# Minibinder design against an SRPBCC family protein

The binder covers a largely hydrophobic surface on an SRPBCC family protein from an Ilumatobacteraceae bacterium, formed by a helix and its neighbouring loops and bordered by arginines. The binder has 72 residues in three helices, and the starting design serves as the first lead. All structures and binding outcomes here are computed predictions, with no experimental measurements behind them.

Target sequence: MSASTPTPVRRGSRVEFSLSRTIDLTPDRAWEMLIDWPGHADWVPMTRIEVDPDNPDHFTAWSGVGRLALEDRMQVREIDHDSDVRRCVVDKIGPVLVGEAEFSVAAGPSGVTSIITWRENVHVPYLPRILAGIVGRVGGALFSHALRRMGSRAPQNRSS

Starting binder: MSSSSDLRSALSSFVSFFADAGSAIDGDDDDDDDSDADVELDAMLDDEQLEQLFFKLTAFLRALHEEHKRRR

Computed backbone of the complex, before any changes:
Amino acid sequence: MSASTPTPVRRGSRVEFSLSRTIDLTPDRAWEMLIDWPGHADWVPMTRIEVDPDNPDHFTAWSGVGRLALEDRMQVREIDHDSDVRRCVVDKIGPVLVGEAEFSVAAGPSGVTSIITWRENVHVPYLPRILAGIVGRVGGALFSHALRRMGSRAPQNRSS
Amino acid sequence: MSSSSDLRSALSSFVSFFADAGSAIDGDDDDDDDSDADVELDAMLDDEQLEQLFFKLTAFLRALHEEHKRRR
């Protein structure tokens, strides 16, 4: 058992959060909005999405303001459109967040609502461990807020 | 512009804002029950506070990344 480690290490921390919300969208509509990467800009605050024109499964979210925005590069790893519970796993490939995000849509208690789950498990280089819990709590709250915004925006633009 | 100074400023801003928001929410039962705290944080803050918190978090994470790049 080693008493000392002479190598200074900047390891970072794992940040993990998960949440579930019932949203006033049918499962089909919720799924459509969740997999429409450019459309995320309409309901995720302070976020714009850039999709690779040569590969629609590769996209980057820019979250924040101007040159201070956080670059969050992603690619679709798995997508299951066909099950009763539809599910997508996205790899986060840097430069800041490296790991995965997963979301799913299941039918809610009524035929016109959905239960949406969202989970993230990412490594954040150099993040002090004491802050990992706080960052996870804030991340969860923000995605919960984003899902609430998603549900209220869809009725406004659904059928004109 | 100094990335160490930027990181220190972004960290201070994020932690101060979260502490003020957390003080308003977590003053009574805040032990080891963290998953419910995420949903309650969303429920207890107004949209402006949540979006400010998001801005401060993203700025902090970006500053952290910039500091890492400069150490190479």

Each mutant is made from the current lead, and every change is in the binder.

Mutant 1. Predicted binding by the D6Q variant resembles that of the current lead, which is kept. Neither side chain at this helix 1 position holds a target contact. Binder E51 gains a hydrogen bond to target H145, without evident benefit.

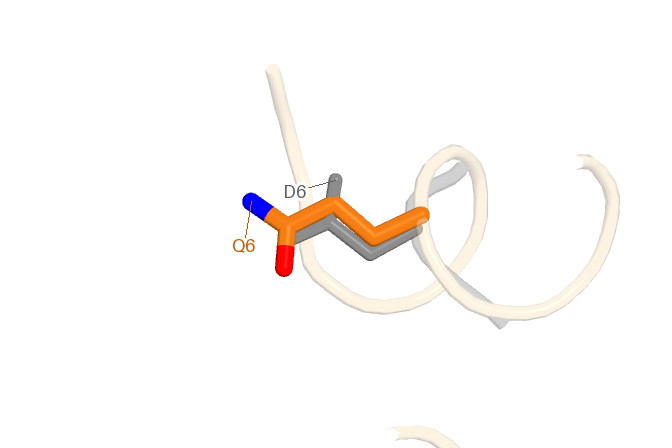
D6Q, with the old side chain gray and the new one orange; target residues, blue in close-ups, are too distant to appear here. Each close-up shows one of several predicted models, with close polar atoms joined by dashes; only those that persist from model to model count as bonds in the text.

Mutant 2. With D26G, the current lead is expected to be matched as a binder, and it stays. This loop position has no lasting target contact as either aspartate or glycine.

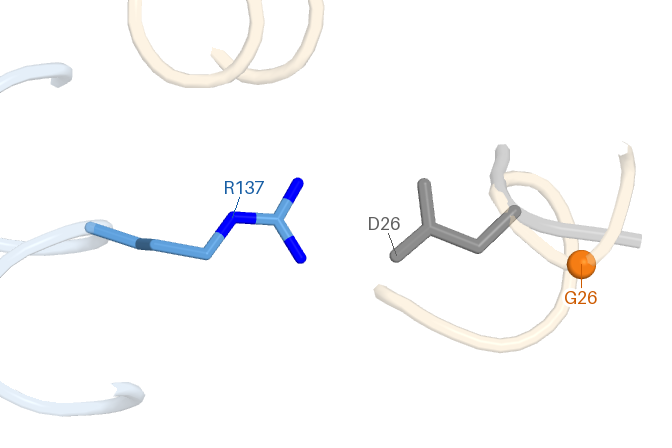
D26G, shown with target R137.

Mutant 3. For binding the target, E51P, F55Y, L57I and R62K are together predicted to be detrimental. In the lead, these helix 3 positions supply a salt bridge to target R149, hydrophobic packing and a hydrogen bond to the backbone of target R67. The mutant cannot be placed reliably. Proline may disturb the helix, but its effect is not isolated.

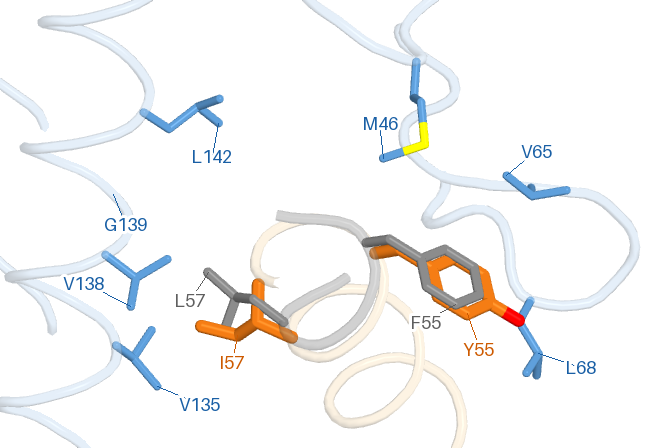
F55Y and L57I among target M46, V65, L68, V135 and V138.

Mutant 4. The modelled L64K complex binds less tightly than the current lead. The helix 3 leucine rests against target Y126 and L127, whereas the mutant has no dependable docked position. A charged lysine probably suits this hydrophobic patch poorly.

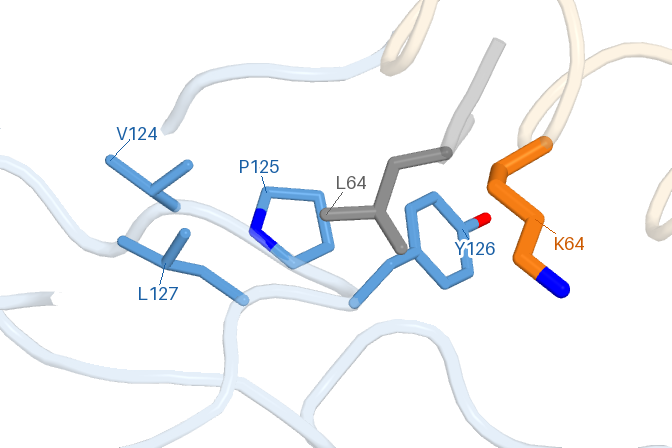
L64K beside target V124, P125, Y126 and L127.

Mutant 5. Computed binding by the V15T, L41A, R71V variant trails that of the current lead. Shortening L41 in helix 2 reduces its packing on target A141 to a graze, a plausible cause, and binder D42 loses contact with target H145. Binder position 15 still brushes target L131, and position 71 remains free.

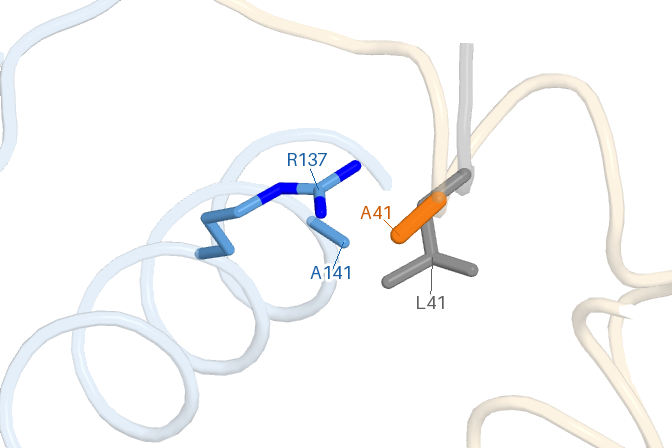
L41A with target R137 and A141.

Mutant 6. If R71L is made, the current lead is predicted to be equalled, so it is retained. Late in helix 3, leucine reaches target Y126 where arginine had no stable partner, but the added contact brings no clear gain.

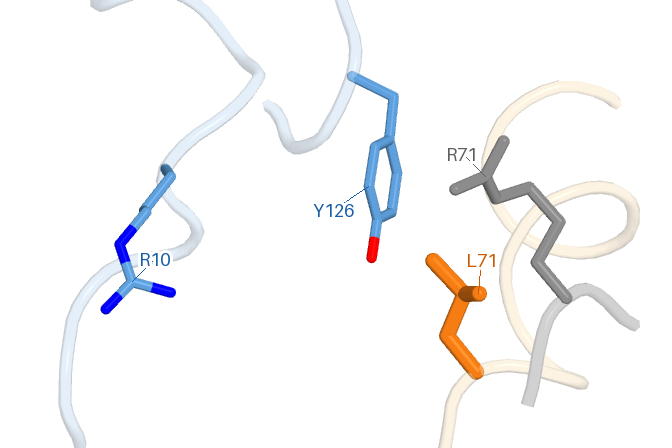
R71L with target R10 and Y126.

Mutant 7. As far as predicted binding goes, A37R is neutral and is not adopted. Alanine and arginine at this helix 2 position both only skim target R137.

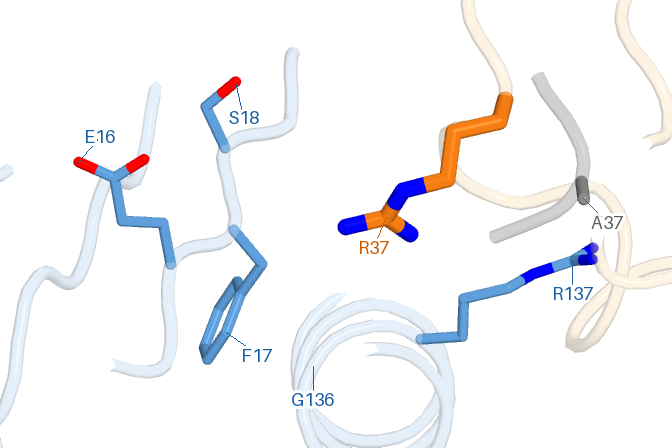
A37R near target F17, S18 and R137.

Mutant 8. The complex with L50A, E51D, L64E and H68F is modelled to bind far less tightly than the current lead. The original helix 3 residues engage target H145, P45, R149, Y126 and L127, and no trustworthy arrangement emerges for their replacements. A charge at binder position 64 may again contribute, as with L64K.

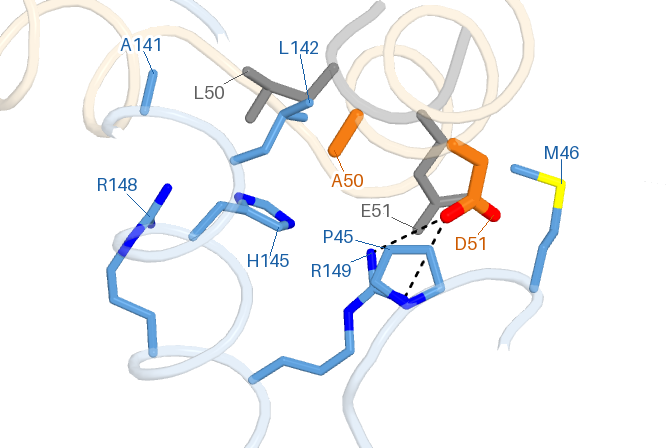
E51D and L50A with target P45, H145 and R149.

Mutant 9. Predicted binding by the F18Y variant surpasses that of the current lead, and it becomes the new lead. The helix 1 ring still lies against target I134 and V138, and now also packs against and hydrogen-bonds to target R137. Tyrosine seems to suit this boundary, offering a ring to the hydrophobic patch and a hydroxyl to its polar edge.

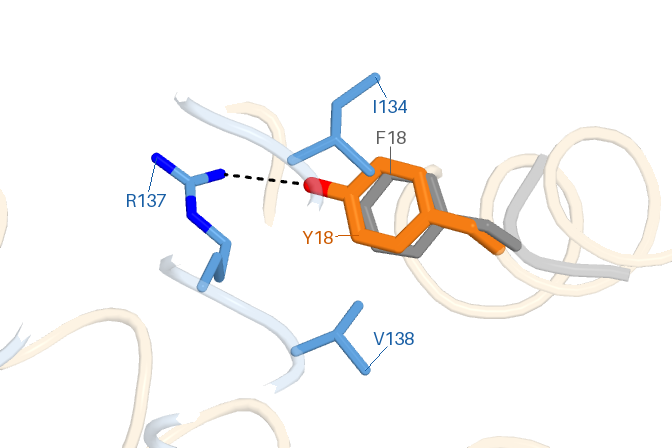
F18Y with target I134, R137 and V138.

Mutant 10. With S35E, the current lead is expected to be matched, and serine stays. The helix 2 serine only brushes target S18, and glutamate finds no steady partner, so little appears to be at stake.

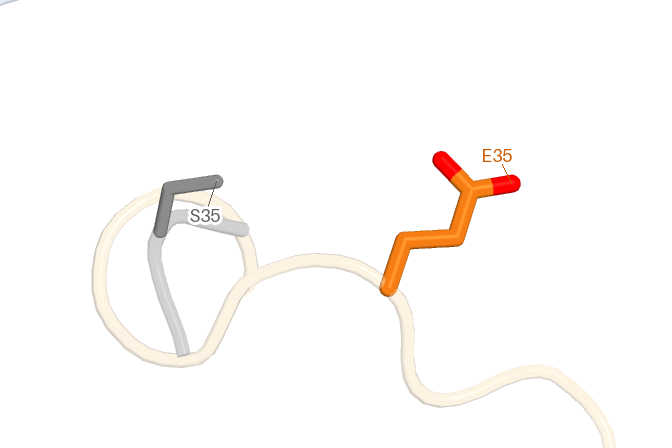
S35E, with the old binder laid onto the new pose and no target residue near enough to draw.

Mutant 11. For computed binding, V15A, L53Q and F54Y are strongly detrimental. Glutamine gives up the leucine's packing on target V138, and alanine loses a faint touch on target L131. Tyrosine keeps target M46, S63 and L142 but loses P45. Binder Y18 also drops its hydrogen bond, and new packing by binder L50 on target L142 apparently cannot compensate.

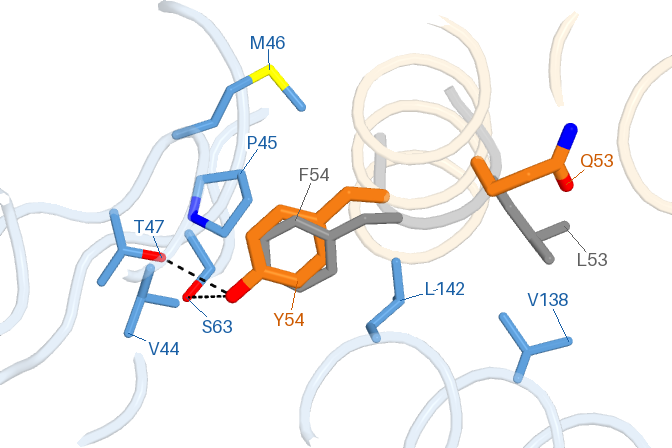
F54Y and L53Q with target P45, M46, S63, V138 and L142.

Mutant 12. The complex with V39P, F54R, R62E and H68G is predicted to bind more tightly than the current lead, and all four changes carry forward. Binder R54 preserves packing on target P45, M46 and L142, loses S63, and hydrogen-bonds to the L142 backbone. Binder D47 trades packing on target H145 for a hydrogen bond. The other changes shed contacts: P39 leaves target R21 and S144, E62 loses the bond to target R67, and G68 only grazes target Y126. Arginine's long stem and polar tip may explain the gain, though no mutant tests it alone.

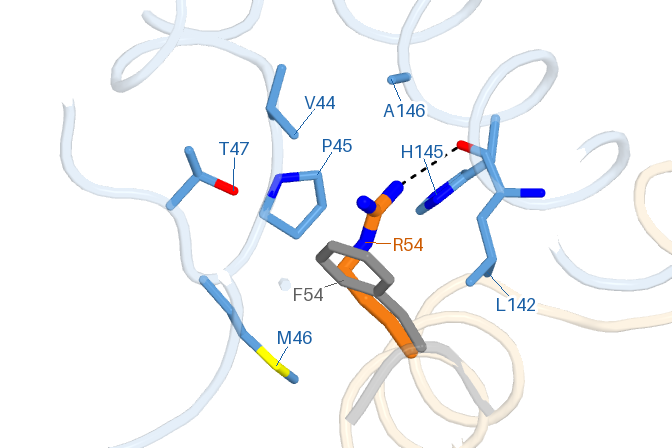
F54R among target P45, M46, L142 and H145.

Mutant 13. Modelled binding by the D38I variant resembles that of the current lead, which stands. This helix 2 position exchanges packing on target A141 for a light touch on target R137, with no apparent cost.

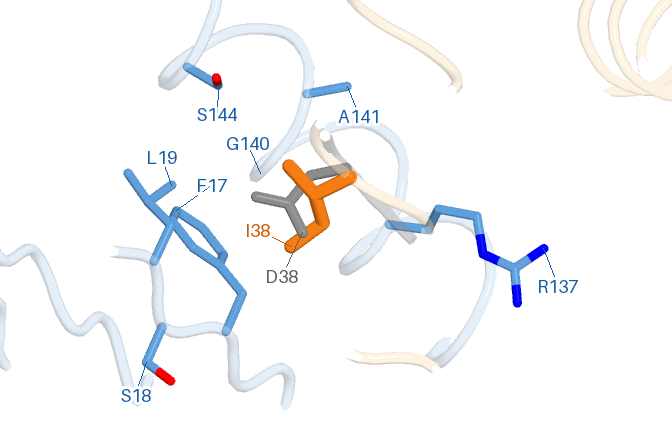
D38I with target R137, G140 and A141.

Mutant 14. If L11Q, Y18E, L41A and F60A go ahead, the current lead is predicted to be much the better binder. The replaced side chains, drawn from all three helices, meet target L127, L131, I134, R137, V138 and A141. The mutant yields no reliable pose, plausibly because so much hydrophobic surface disappears at once.

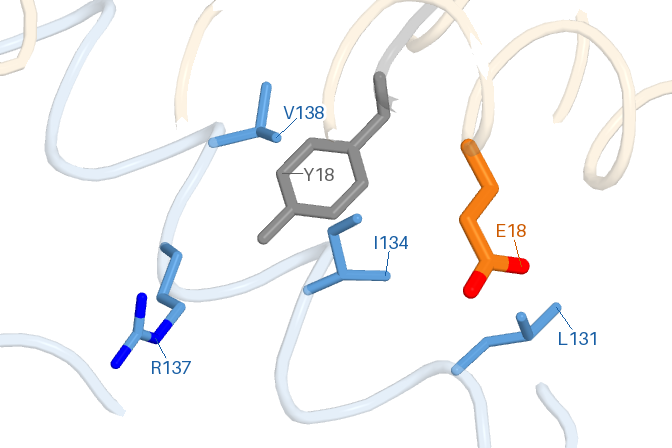
Y18E with target L131, I134, R137 and V138.

Mutant 15. Together, D36H, R54Y, F55V and T58A are detrimental to predicted binding. Tyrosine replaces the backbone bond to target L142 with hydrogen bonds to target T47 and S63. However, valine no longer reaches target V65 and L68, alanine only skims target S63 and L70, and histidine loses marginal contacts. Thinner packing along helix 3 may outweigh the new bonds.

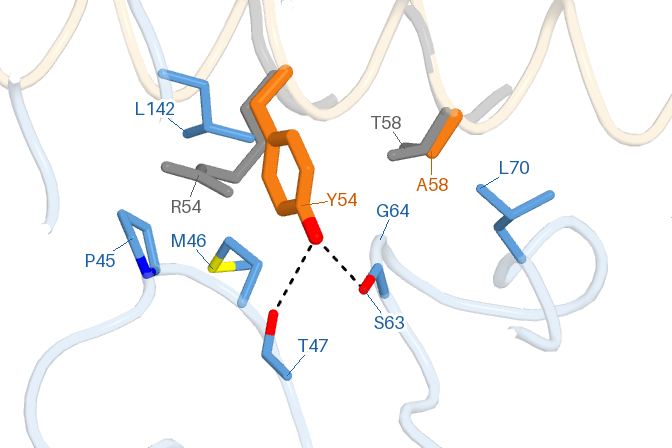
R54Y and T58A with target T47, S63, L70 and L142.

Mutant 16. The computed complex with R54M, F60L and L64V binds far less tightly than the current lead. Methionine keeps the arginine's packing partners but lacks its hydrogen bond, and L60 loses the ring's hold on target L127 and L131. These losses are the likelier causes, since V64 still meets target Y126 and L127. Elsewhere, binder L57 leaves target V138, while binder L11 and L50 gain packing.

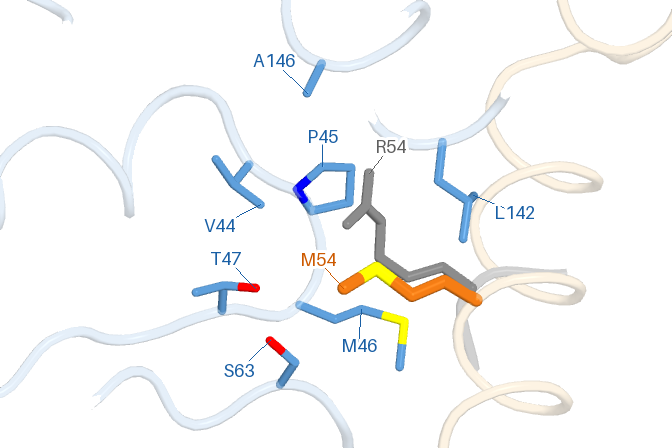
R54M with target P45, M46 and L142.

Mutant 17. Expected binding by the Y18N, D29E, D36S, L57M variant falls behind that of the current lead. Asparagine retains target I134 but loses V138 and the bond to R137, which may be the main cost. Methionine adds target L142 to the leucine's contacts, while binder F55 loses target L68. Binder positions 29 and 36 have little or no contact either way.

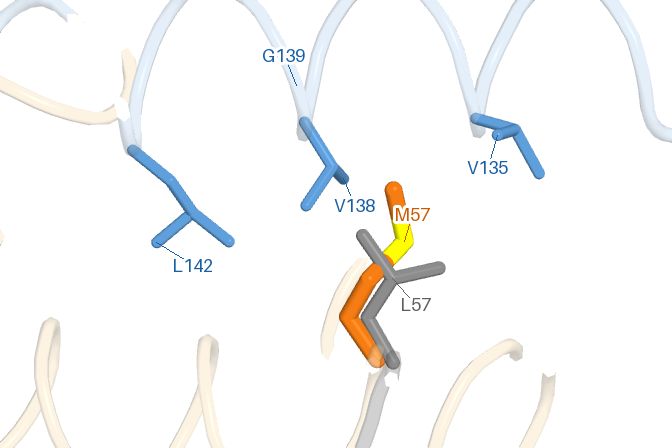
L57M with target V135, V138, G139 and L142.

Mutant 18. With D47Y, R54K and F55Y, the current lead is predicted to remain the better binder. Y47 lies against target H145 and R149 but forfeits the H145 hydrogen bond and the salt bridge to target R148. Lysine bonds to target T47 and the P45 backbone instead of the L142 backbone, and Y55 loses target L68. Any of these could contribute.

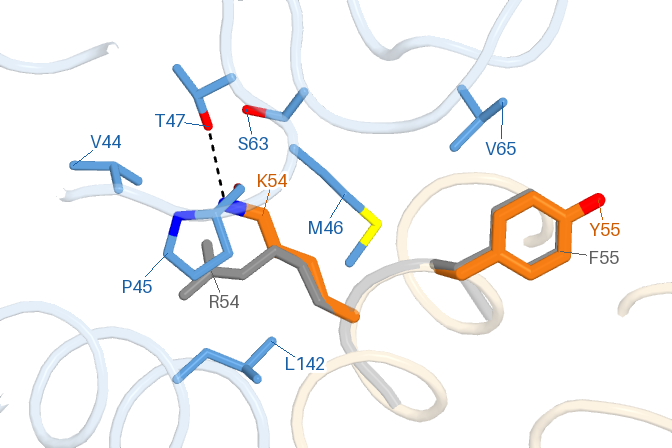
R54K and F55Y with target P45, M46, T47, V65 and L142.

Mutant 19. For binding the target, D38I, E62R and K69E are predicted to be beneficial, and all are kept. The restored R62 hydrogen-bonds to the backbone of target R67 and L68, where glutamate only packed against L68. E69 turns a faint touch on target Y126 into packing and a hydrogen bond, and position 38 shifts from target A141 to R137 and G140. D38I alone is neutral, which suggests that the helix 3 changes matter, singly or in combination.

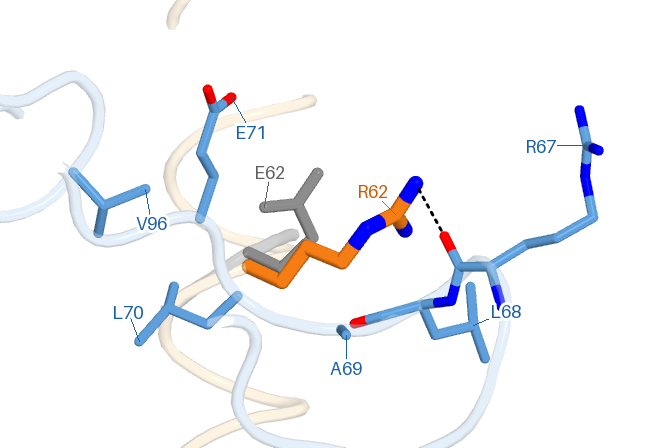
E62R beside target R67, L68, A69 and L70.

The best design is mutant 19, predicted to bind far better than the start. It carries F18Y, D38I, V39P, F54R, H68G and K69E.

Final binder: MSSSSDLRSALSSFVSFYADAGSAIDGDDDDDDDSDAIPELDAMLDDEQLEQLRFKLTAFLRALHEEGERRR

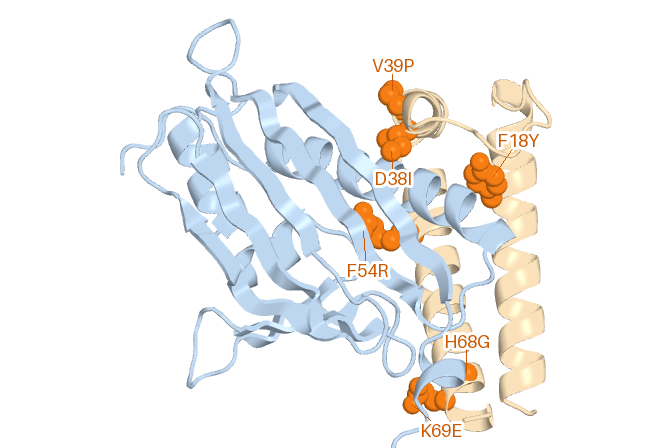
The final complex, with the target pale blue, the binder pale orange and side chains that differ from the start as orange spheres.

The predictions favor a binder with a substantial hydrophobic face. Binder F14, L41, L53 and L57 cover the target helix around V138, while binder F55, T58, F60, L61 and L64 meet the adjoining loops. Tyrosine is preferred at binder position 18, the only gain traced to a single change. Arginines at 54 and 62 that bond to the target backbone, and glutamate at 69 facing target Y126, are supported as parts of combinations. Acidic binder residues D42, D47 and E51 pair with the target's rim of R21, R148 and R149.

The predictions argue against lysine at binder position 64, and probably any charge there. With less certainty, because the changes come in groups, they also disfavor shrinking binder positions 18, 41, 55, 58 or 60, making 53 polar, replacing R54 with tyrosine, methionine or lysine, and putting proline at 51.